# Notebook: a nanobody against the inhibitor of vertebrate lysozyme from *Pseudomonas tremae*

Target sequence: MLGADPQYRETWQSVVKKEERLPEWVMNLSGAAEQMNAVEEGGDKYLVGPLCETADTCRNKRLVVAFSYDKEDAYAMLVEVPAGLPADKSPTRHADYRFIGKPDAGMQKLLMEQLKKDPNWY

Starting nanobody sequence: QVQLQESGGGLVQAGGSLRLSCAASGSTFNIVAMGWYRQAPGKEREFVATIFTSGTTRYADSVKGRFTISRDNAKNTVYLQMNSLKPEDTAVYYCAVFRRQPGSRYFYDLYWGQGTQVTVSS

Modelled complex:
């Protein structure tokens, strides 16, 4: 659990303190979260999982977060779908994406692929 | 483990029709959606259509009005009726199945078929 491990919290804080104007739930990792999964990228292992602002806003405000297995590095993608987007419009083409922790191209793809496992993300 | 068996691809003249089928077997409980994606040579795999167990359907803009997705819940089978085919529809079409992980609100497993070639000649 992210909230129970002080090293994950320390790593996350070191990453987000370099950012401007992040929502508080992102700064604190205080949203609705689930069990993270192991994913490999570039020969390295990461724990990756979603965090939503609240359980009810998950389609509009979510964070995909990745921590290295040694807990020293963190990367994320903040995804915000505009309020009022019609139900028949693709969220992929209309969402705002913000990368956190300066992920390289491979990590950006890993974060995006986690999002694409959601059948509502088309 | 979900196994996917696709069929129905082939060669067709522009303006023609094809019907793709994909049957899911194995661990099929918690399937929440089935769908179709396609990949043309040199391009990334792109969304075509999804149908949820509720009956809700979603389509890429490029296929709306020409393609119809449907399902047979008793057979865990999804169909894609493709009408008014264009050379631009030429691609390998992949069946996709989305299963919700047990106890999860936001995590899914995504399973892919082997793909079936659709070729539309002018």
């Amino acid at each position: 659990m992210l909230g129970a491990d002080p090293q994950y919290r320390e790593t996350w804080q070191s990453v987000v303190k370099k950012e401007e104007r992040l929502p508080e739930w992102v700064m604190n990792l205080s949203g609705a979260a689930e069990q993270m999964n192991a994913v490999e990228e570039g020969g390295d292992k990461y724990l990756v999982g979603p965090l939503c602002e609240t359980a009810d806003t998950c389609r509009n405000k979510r964070l995909v977060v990745a921590f290295s297995y040694d807990k020293e590095d963190a990367y994320a993608m903040l995804v915000e779908v505009p309020a009022g987007l019609p139900a028949d419009k693709s969220p992929t083409r209309h969402a705002d994406y913000r990368f956190i922790g300066k992920p390289d191209a491979g990590m950006q793809k890993l974060l995006m692929e986690q999002l694409k496992k959601d059948p509502n993300w088309y | 483990q979900v196994q996917l068996q696709e069929s129905g691809g082939g060669l067709v003249q522009a303006g023609g029709s094809l019907r793709l089928s994909c049957a899911a077997s194995g661990s099929t409980f918690n399937i929440v959606a089935m769908g179709w994606y396609r990949q043309a040579p040199g391009k990334e795999r792109e969304f075509v259509a999804t149908i949820f167990t509720s009956g809700t359907t979603r389509y890429a803009d490029s296929v709306k009005g020409r393609f119809t997705i449907s399902r047979d819940n008793a057979k865990n089978t999804v169909y894609l009726q493709m009408n008014s085919l264009k050379p631009e529809d030429t691609a390998v079409y992949y069946c996709a199945v989305f299963r919700r992980q047990p106890g999860s609100r936001y995590f899914y497993d995504l399973y892919w078929g082997q793909g079936t070639q659709v070729t539309v000649s002018s």

Every structure, gain, loss and null result described here is a computed estimate, not a laboratory measurement.

## Step 1: F107N

The first substitution is in CDR3, the loop that supplies much of the binder's contact surface. In the starting design, the binder's Phe107 lies against the target's Asn37, Gly49 and Pro50. Asparagine is smaller and polar.

The variant ranks better than the starting design and becomes the best design so far, so Asn107 is carried forward.

Asn107 still touches Pro50. Its side chain now hydrogen-bonds to the backbone of the target's Gln35, and its own backbone hydrogen-bonds to the target's Glu34. A likely reason for the gain is that a polar side chain can use hydrogen-bonding groups here that phenylalanine cannot.

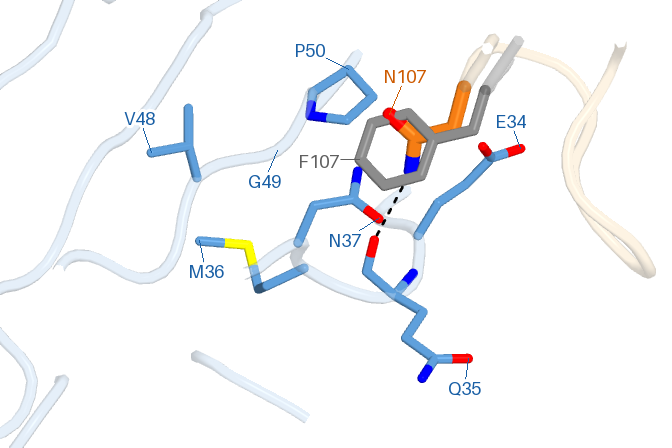
Close-up of F107N, with the old side chain in gray, the new one in orange and target residues including Glu34, Gln35, Asn37 and Pro50 in blue. Dashes in these pictures mark polar contacts in a single prediction; only those that persist from model to model count as bonds in the text.

## Step 2: R58K, F98H and Y106F

Three substitutions arrive together. Arg58, in CDR2, hydrogen-bonds through its side chain to the backbone of the target's Ala87 and lies against Tyr122. Phe98, early in CDR3, touches Lys117, Asp118 and Pro119. Tyr106 sits against Glu34, Pro50, Cys52, Ala55 and Cys58, and its backbone hydrogen-bonds to Glu34.

The triple variant comes out ahead in the prediction, and all three changes are kept.

Lys58 repeats the contacts of Arg58. His98 keeps Pro119 and gains a side-chain hydrogen bond to the backbone of Lys117. Phe106 holds its place apart from losing Ala55. The new bond from the polar histidine may help, but this step cannot divide the credit among the three.

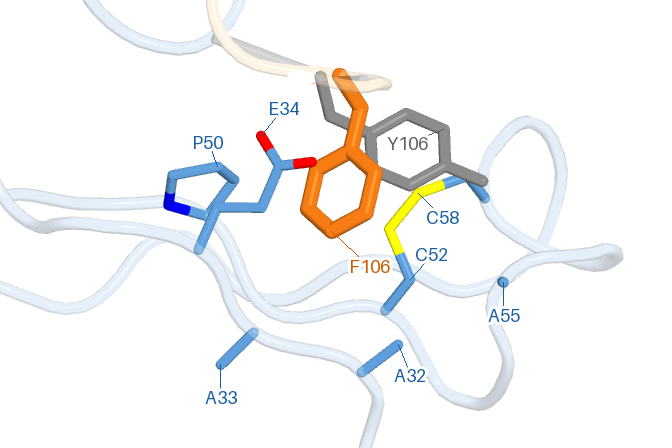
Close-up of Y106F, with target residues including Glu34, Pro50, Cys52, Ala55 and Cys58.

## Step 3: F106M, N107L and Y108F

Three neighbors in CDR3 change at once. Phe106 touches the target's Glu34, Pro50, Cys52 and Cys58. Asn107 hydrogen-bonds to Glu34, to the backbone of Gln35 and to Gln114, and also touches Pro50. Tyr108 lies against Lys117, Asp118 and Pro119.

This variant ranks far worse than the best design so far, which stays as it was.

Met106 keeps its predecessor's contacts and adds Ala33, and Phe108 touches the same three residues as Tyr108. Leu107 is where the contacts change most: it still reaches Glu34, Gln35 and Pro50, but every hydrogen bond is gone. Leucine's side chain cannot form them, which probably contributes, though the three changes are not separated.

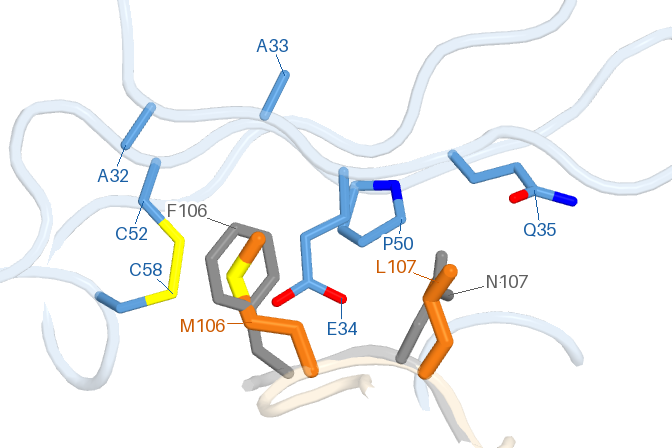
Close-up of F106M and N107L, with target residues including Glu34, Gln35, Pro50, Cys52 and Cys58.

## Step 4: F106G

Here position 106 changes alone. Phe106 fills a spot beside the target's Glu34, Pro50, Cys52 and Cys58, while its backbone hydrogen-bonds to Glu34. Glycine has no side chain beyond a hydrogen atom.

The variant falls far behind in the prediction, and Phe106 stays.

The model does not settle on a placement for Gly106, so there are no new contacts to read. The simplest inference is that the aromatic ring's contact area is missed.

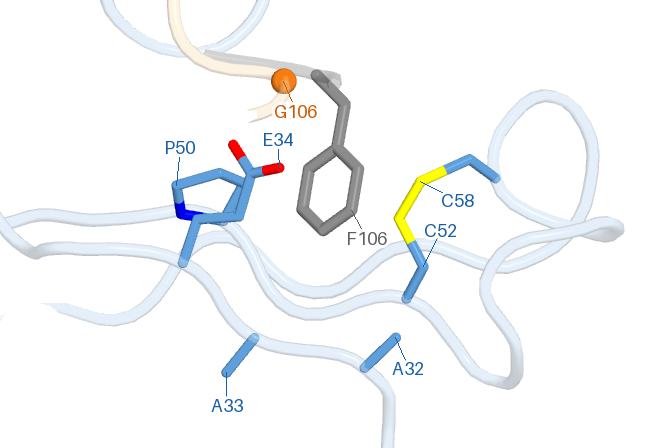
Close-up of F106G, laid onto the earlier design's pose, with target residues including Glu34, Pro50, Cys52 and Cys58.

## Step 5: R105G, N107R and L110Y

Three CDR3 positions change. The backbone of Arg105 hydrogen-bonds to the target's Glu34. Asn107 has its hydrogen bonds to Glu34, the Gln35 backbone and Gln114, plus contact with Pro50. Leu110 lies against Lys117.

The result ranks far worse, and none of the three is kept.

No reliable position emerges for any of the new residues. With three changes and no contacts to compare, the cause remains open.

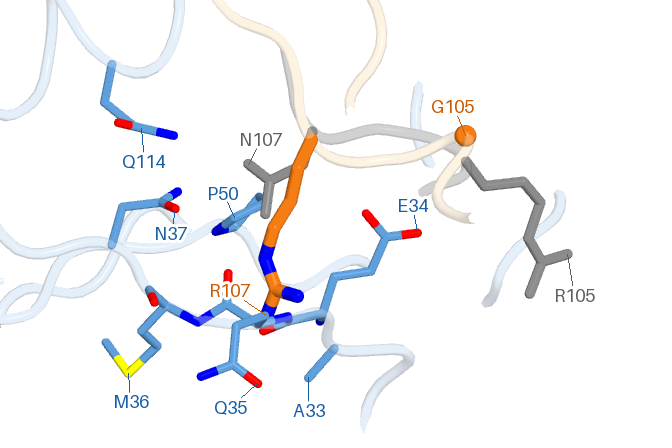
Close-up of R105G and N107R, laid onto the earlier design's pose, with target residues including Glu34, Gln35, Pro50 and Gln114.

## Step 6: S104Y and R105K

Ser104 and Arg105 are adjacent in CDR3, and both hydrogen-bond to the target's Glu34, Arg105 through its backbone. The substitutions place a large aromatic residue at 104 and exchange one positively charged side chain for another at 105.

The pair comes out far behind the best design so far, which does not change.

The predicted pose is too uncertain to show what either new residue touches. Tyrosine is much bulkier than serine and may not fit so close to Glu34, but the pair leaves that untested.

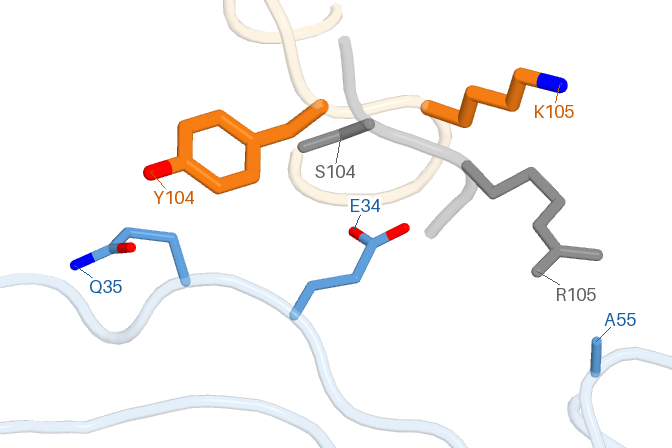
Close-up of S104Y and R105K, laid onto the earlier design's pose, with target residues Glu34, Gln35 and Ala55.

## Step 7: K58R and Y108F

One substitution returns position 58 to arginine, and the other removes the hydroxyl from Tyr108. Lys58 hydrogen-bonds to the backbone of the target's Ala87 and touches Tyr122. Tyr108 lies against Lys117, Asp118 and Pro119.

Together they rank better, giving a new best design that carries Arg58 and Phe108.

Arg58 now hydrogen-bonds through its side chain to the backbone of Asp88 and touches both Asp88 and Tyr122. Phe108 meets the same three residues as Tyr108 did. A positive side chain beside the acidic Asp88 is a plausible advantage, but the two changes are not scored separately.

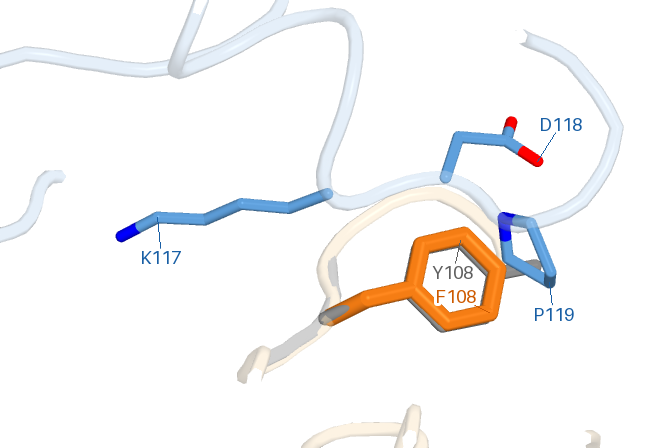
Close-up of Y108F, with target residues Lys117, Asp118 and Pro119.

## Step 8: R105L and F108T

In the current best design, Arg105 does more than before: it forms a salt bridge with the target's Asp56 and touches Ala55, while its backbone hydrogen-bonds to Glu34. Phe108 lies against Lys117, Asp118 and Pro119. Leucine and threonine replace them.

The variant ranks far worse, and both original residues stay.

Neither new side chain is placed with any certainty. Uncharged leucine cannot form the salt bridge and threonine has no aromatic ring, so either loss could matter.

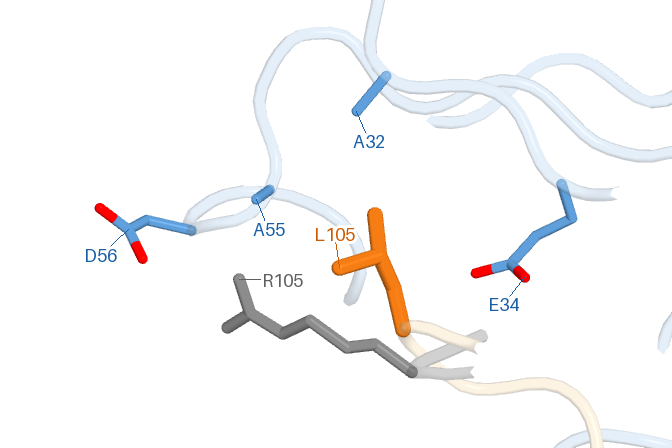
Close-up of R105L, with target residues Ala32, Glu34, Ala55 and Asp56.

## Step 9: F29S, F106Y and F108Y

Phe29, in CDR1, has no steady contact with the target. Phe106 touches Glu34, Cys52 and Cys58, with its backbone hydrogen-bonded to Glu34. Phe108 keeps its contacts with Lys117, Asp118 and Pro119. Two of the substitutions restore tyrosines found in the starting design.

The triple variant comes out behind in the prediction, and the best design so far stands.

Ser29 remains without steady contact, and Tyr108 touches what Phe108 touched. Tyr106 loses Cys52 but keeps Glu34 and Cys58. These differences are small and do not show which change is responsible.

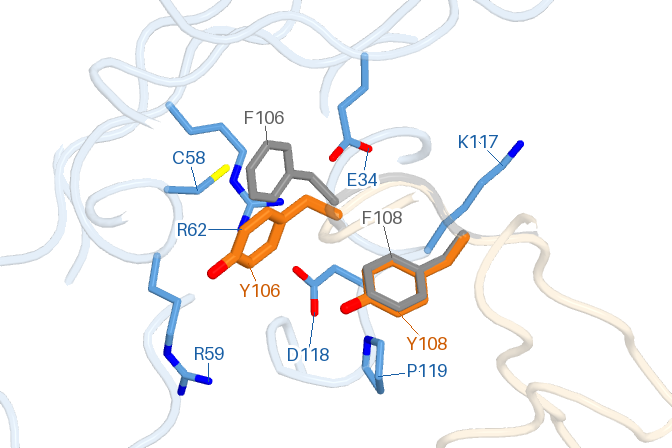
Close-up of F106Y and F108Y, with target residues including Glu34, Cys58, Lys117, Asp118 and Pro119.

## Step 10: R58F and N107S

Arg58 hydrogen-bonds to the backbone of the target's Asp88 and lies beside Asp88 and Tyr122. Asn107 hydrogen-bonds to Glu34 and to the backbone of Gln35, and touches Pro50. Phenylalanine takes the first position and serine the second.

This pair ranks far worse and is dropped.

The model gives no dependable location for Phe58 or Ser107. Phenylalanine lacks arginine's charge and hydrogen-bonding ability, which may be part of the cost, but the effect of serine cannot be separated from it.

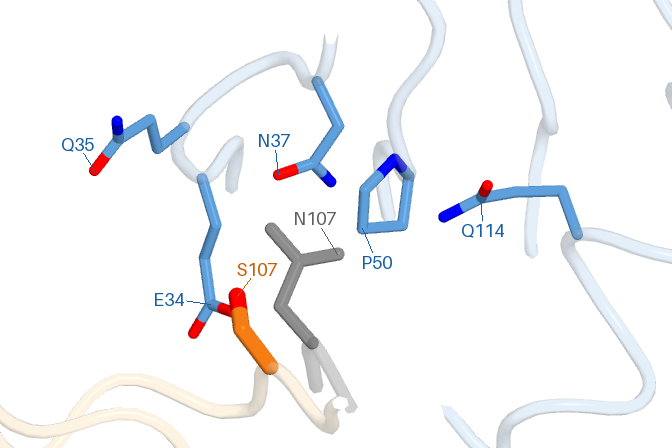
Close-up of N107S, laid onto the earlier design's pose, with target residues including Glu34, Gln35, Pro50 and Gln114.

## Step 11: R105L and F108Y

Leucine is tried at 105 again, this time with tyrosine at 108. Arg105 has its salt bridge to the target's Asp56, its contact with Ala55 and its backbone hydrogen bond to Glu34. Phe108 rests on Lys117, Asp118 and Pro119.

Again the variant lands far behind the best design so far, and nothing is carried forward.

The new residues have no trustworthy placement. Losing the positive charge opposite Asp56 is a reasonable suspect, since tyrosine at 108 has already appeared in designs with well-defined contacts.

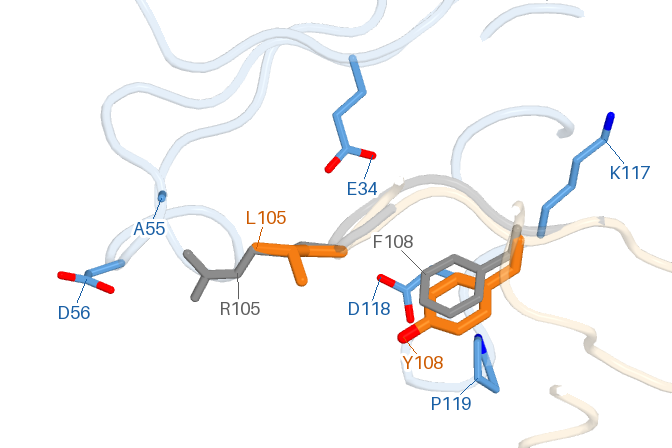
Close-up of R105L and F108Y, laid onto the earlier design's pose, with target residues including Glu34, Asp56, Lys117 and Pro119.

## Step 12: N107F

This substitution puts the starting residue back at position 107, now in the improved background. Asn107 hydrogen-bonds to the target's Glu34 through its backbone and to the backbone of Gln35 through its side chain, and it touches Pro50.

The single change ranks far worse, so asparagine stays.

Phe107 keeps only Pro50, and both hydrogen bonds disappear. Arg58 gains a hydrogen bond to Tyr122, evidently not enough to compensate. As in the first step, the likely explanation is that phenylalanine's side chain cannot hydrogen-bond.

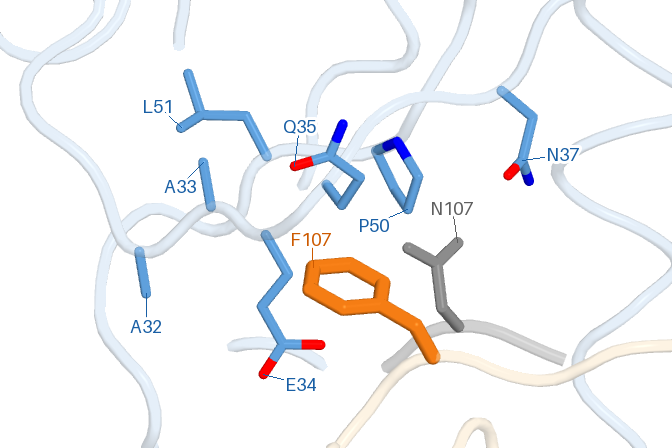
Close-up of N107F, with target residues including Glu34, Gln35, Asn37 and Pro50.

## Step 13: F106Y

Tyrosine returns to position 106, this time alone. Phe106 touches the target's Glu34, Cys52 and Cys58, and its backbone hydrogen-bonds to Glu34. The two side chains differ by one hydroxyl group.

The variant ranks worse, and Phe106 is retained.

Tyr106 keeps the backbone bond, but its side chain now touches only Cys58. Arg105 loses Ala55, while the binder's Asp61 gains a salt bridge with the target's Arg93. The added polar hydroxyl probably suits this spot less well than a plain ring.

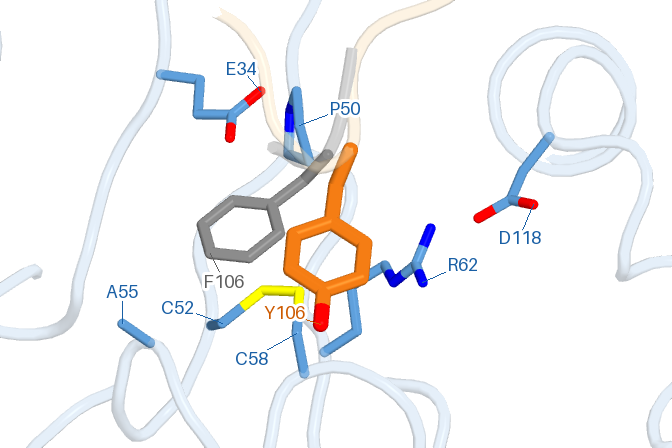
Close-up of F106Y, with target residues including Glu34, Pro50, Cys52, Ala55 and Cys58.

## Step 14: F52V and F106Y

The same tyrosine is now paired with a change in CDR2. Phe52 touches the target's Pro119 and Asn120. Phe106 has its contacts with Glu34, Cys52 and Cys58 and its backbone bond to Glu34.

The pair comes out behind in the prediction, leaving the best design so far unchanged.

Val52 has no steady contact with the target, as might be expected of a smaller side chain. Tyr106 actually gains neighbors, touching Ala32 and Ala55 as well and hydrogen-bonding to the backbone of Ala55. Arg58 trades its contact with Asp88 for a hydrogen bond to Asn120. The richer contacts at 106 do not explain the drop; the loss at 52 may.

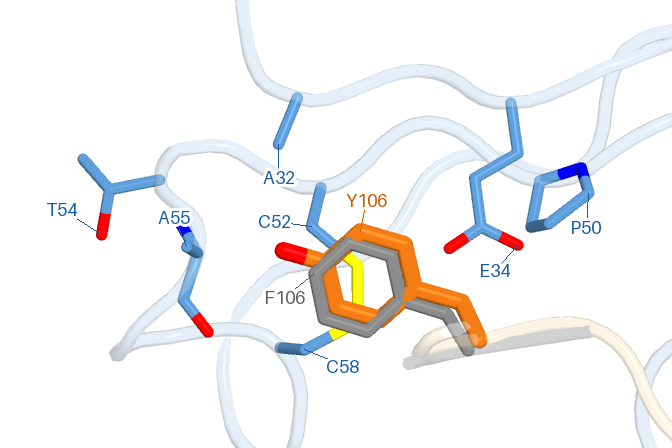
Close-up of F106Y in the variant that also carries F52V, with target residues including Ala32, Glu34, Cys52, Ala55 and Cys58.

## Step 15: F108L

Phe108 lies across the target's Lys117, Asp118 and Pro119. Leucine is also hydrophobic, but it is smaller and has no aromatic ring.

The single substitution ranks far worse, and phenylalanine stays.

Leu108 touches only Lys117. The likely lesson is that hydrophobic character alone is not enough here, and that the larger, flat ring is needed to cover all three residues.

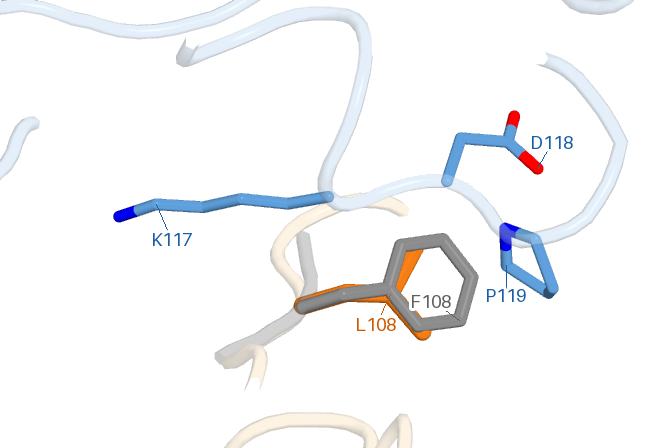
Close-up of F108L, with target residues Lys117, Asp118 and Pro119.

## Step 16: R58N

Arg58 hydrogen-bonds through its side chain to the backbone of the target's Asp88 and touches both Asp88 and Tyr122. Asparagine is polar too, but shorter and uncharged.

The variant ranks worse than the best design so far, and Arg58 remains.

Asn58 touches Tyr122 and hydrogen-bonds to it, but all contact with Asp88 is lost. The binder's Asp61 gains a salt bridge with Arg93 of the target, without rescuing the ranking. Arginine's length and positive charge probably account for its advantage.

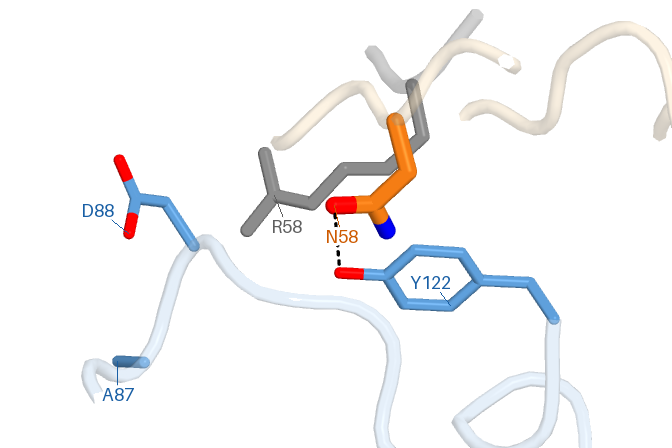
Close-up of R58N, with target residues Ala87, Asp88 and Tyr122.

## The final design

The best design overall is the one reached in step 7. It differs from the starting nanobody by F98H, Y106F, F107N and Y108F, with arginine back at 58, and it ranks far better than the start in the prediction.

Final nanobody sequence: QVQLQESGGGLVQAGGSLRLSCAASGSTFNIVAMGWYRQAPGKEREFVATIFTSGTTRYADSVKGRFTISRDNAKNTVYLQMNSLKPEDTAVYYCAVHRRQPGSRFNFDLYWGQGTQVTVSS

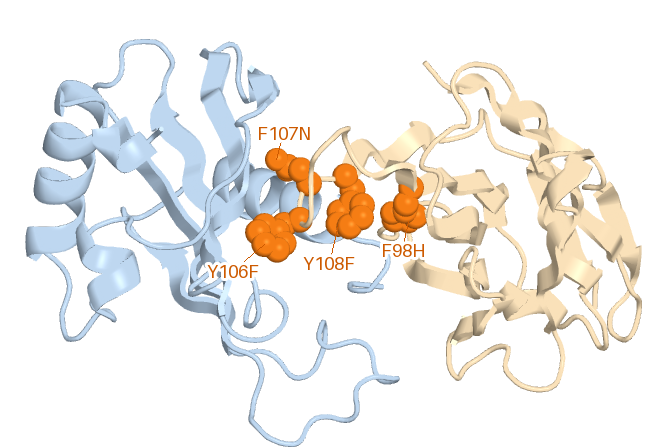
The whole final complex, with the target in pale blue, the binder in pale orange and the side chains that differ from the start as orange spheres.

## What this target wants from a binder

The predictions favor a CDR3 that alternates its chemistry. At 106, an aromatic ring without a hydroxyl does best beside the target's Glu34, Cys52 and Cys58: tyrosine alone costs something, and glycine alone costs a great deal. At 107, they favor asparagine, which reaches the Gln35 backbone. Phenylalanine is worse there in both directions tested, while leucine, arginine and serine appear only in poorly ranked combinations.

At 108, a broad aromatic ring suits Lys117, Asp118 and Pro119, and leucine is a poor substitute. Whether phenylalanine beats tyrosine there is unresolved, because the two were never compared alone.

At 105, arginine looks valuable for its salt bridge to Asp56. Every variant that replaced it ranked far worse, but always with another change alongside. At 58, a long, positively charged side chain is favored near Asp88 and Tyr122. Asparagine is worse, and the choice of arginine over lysine rests on a paired change.

Other positions are less certain. His98 arrived in a successful group and was never tested alone. Phe52, Ser104 and Leu110 all touch the target, and their replacements ranked poorly, but only in company. The cautious course is to keep them, to avoid trading the hydrogen-bonding residue at 107 for a hydrophobic one, and to avoid shrinking the rings at 106 and 108.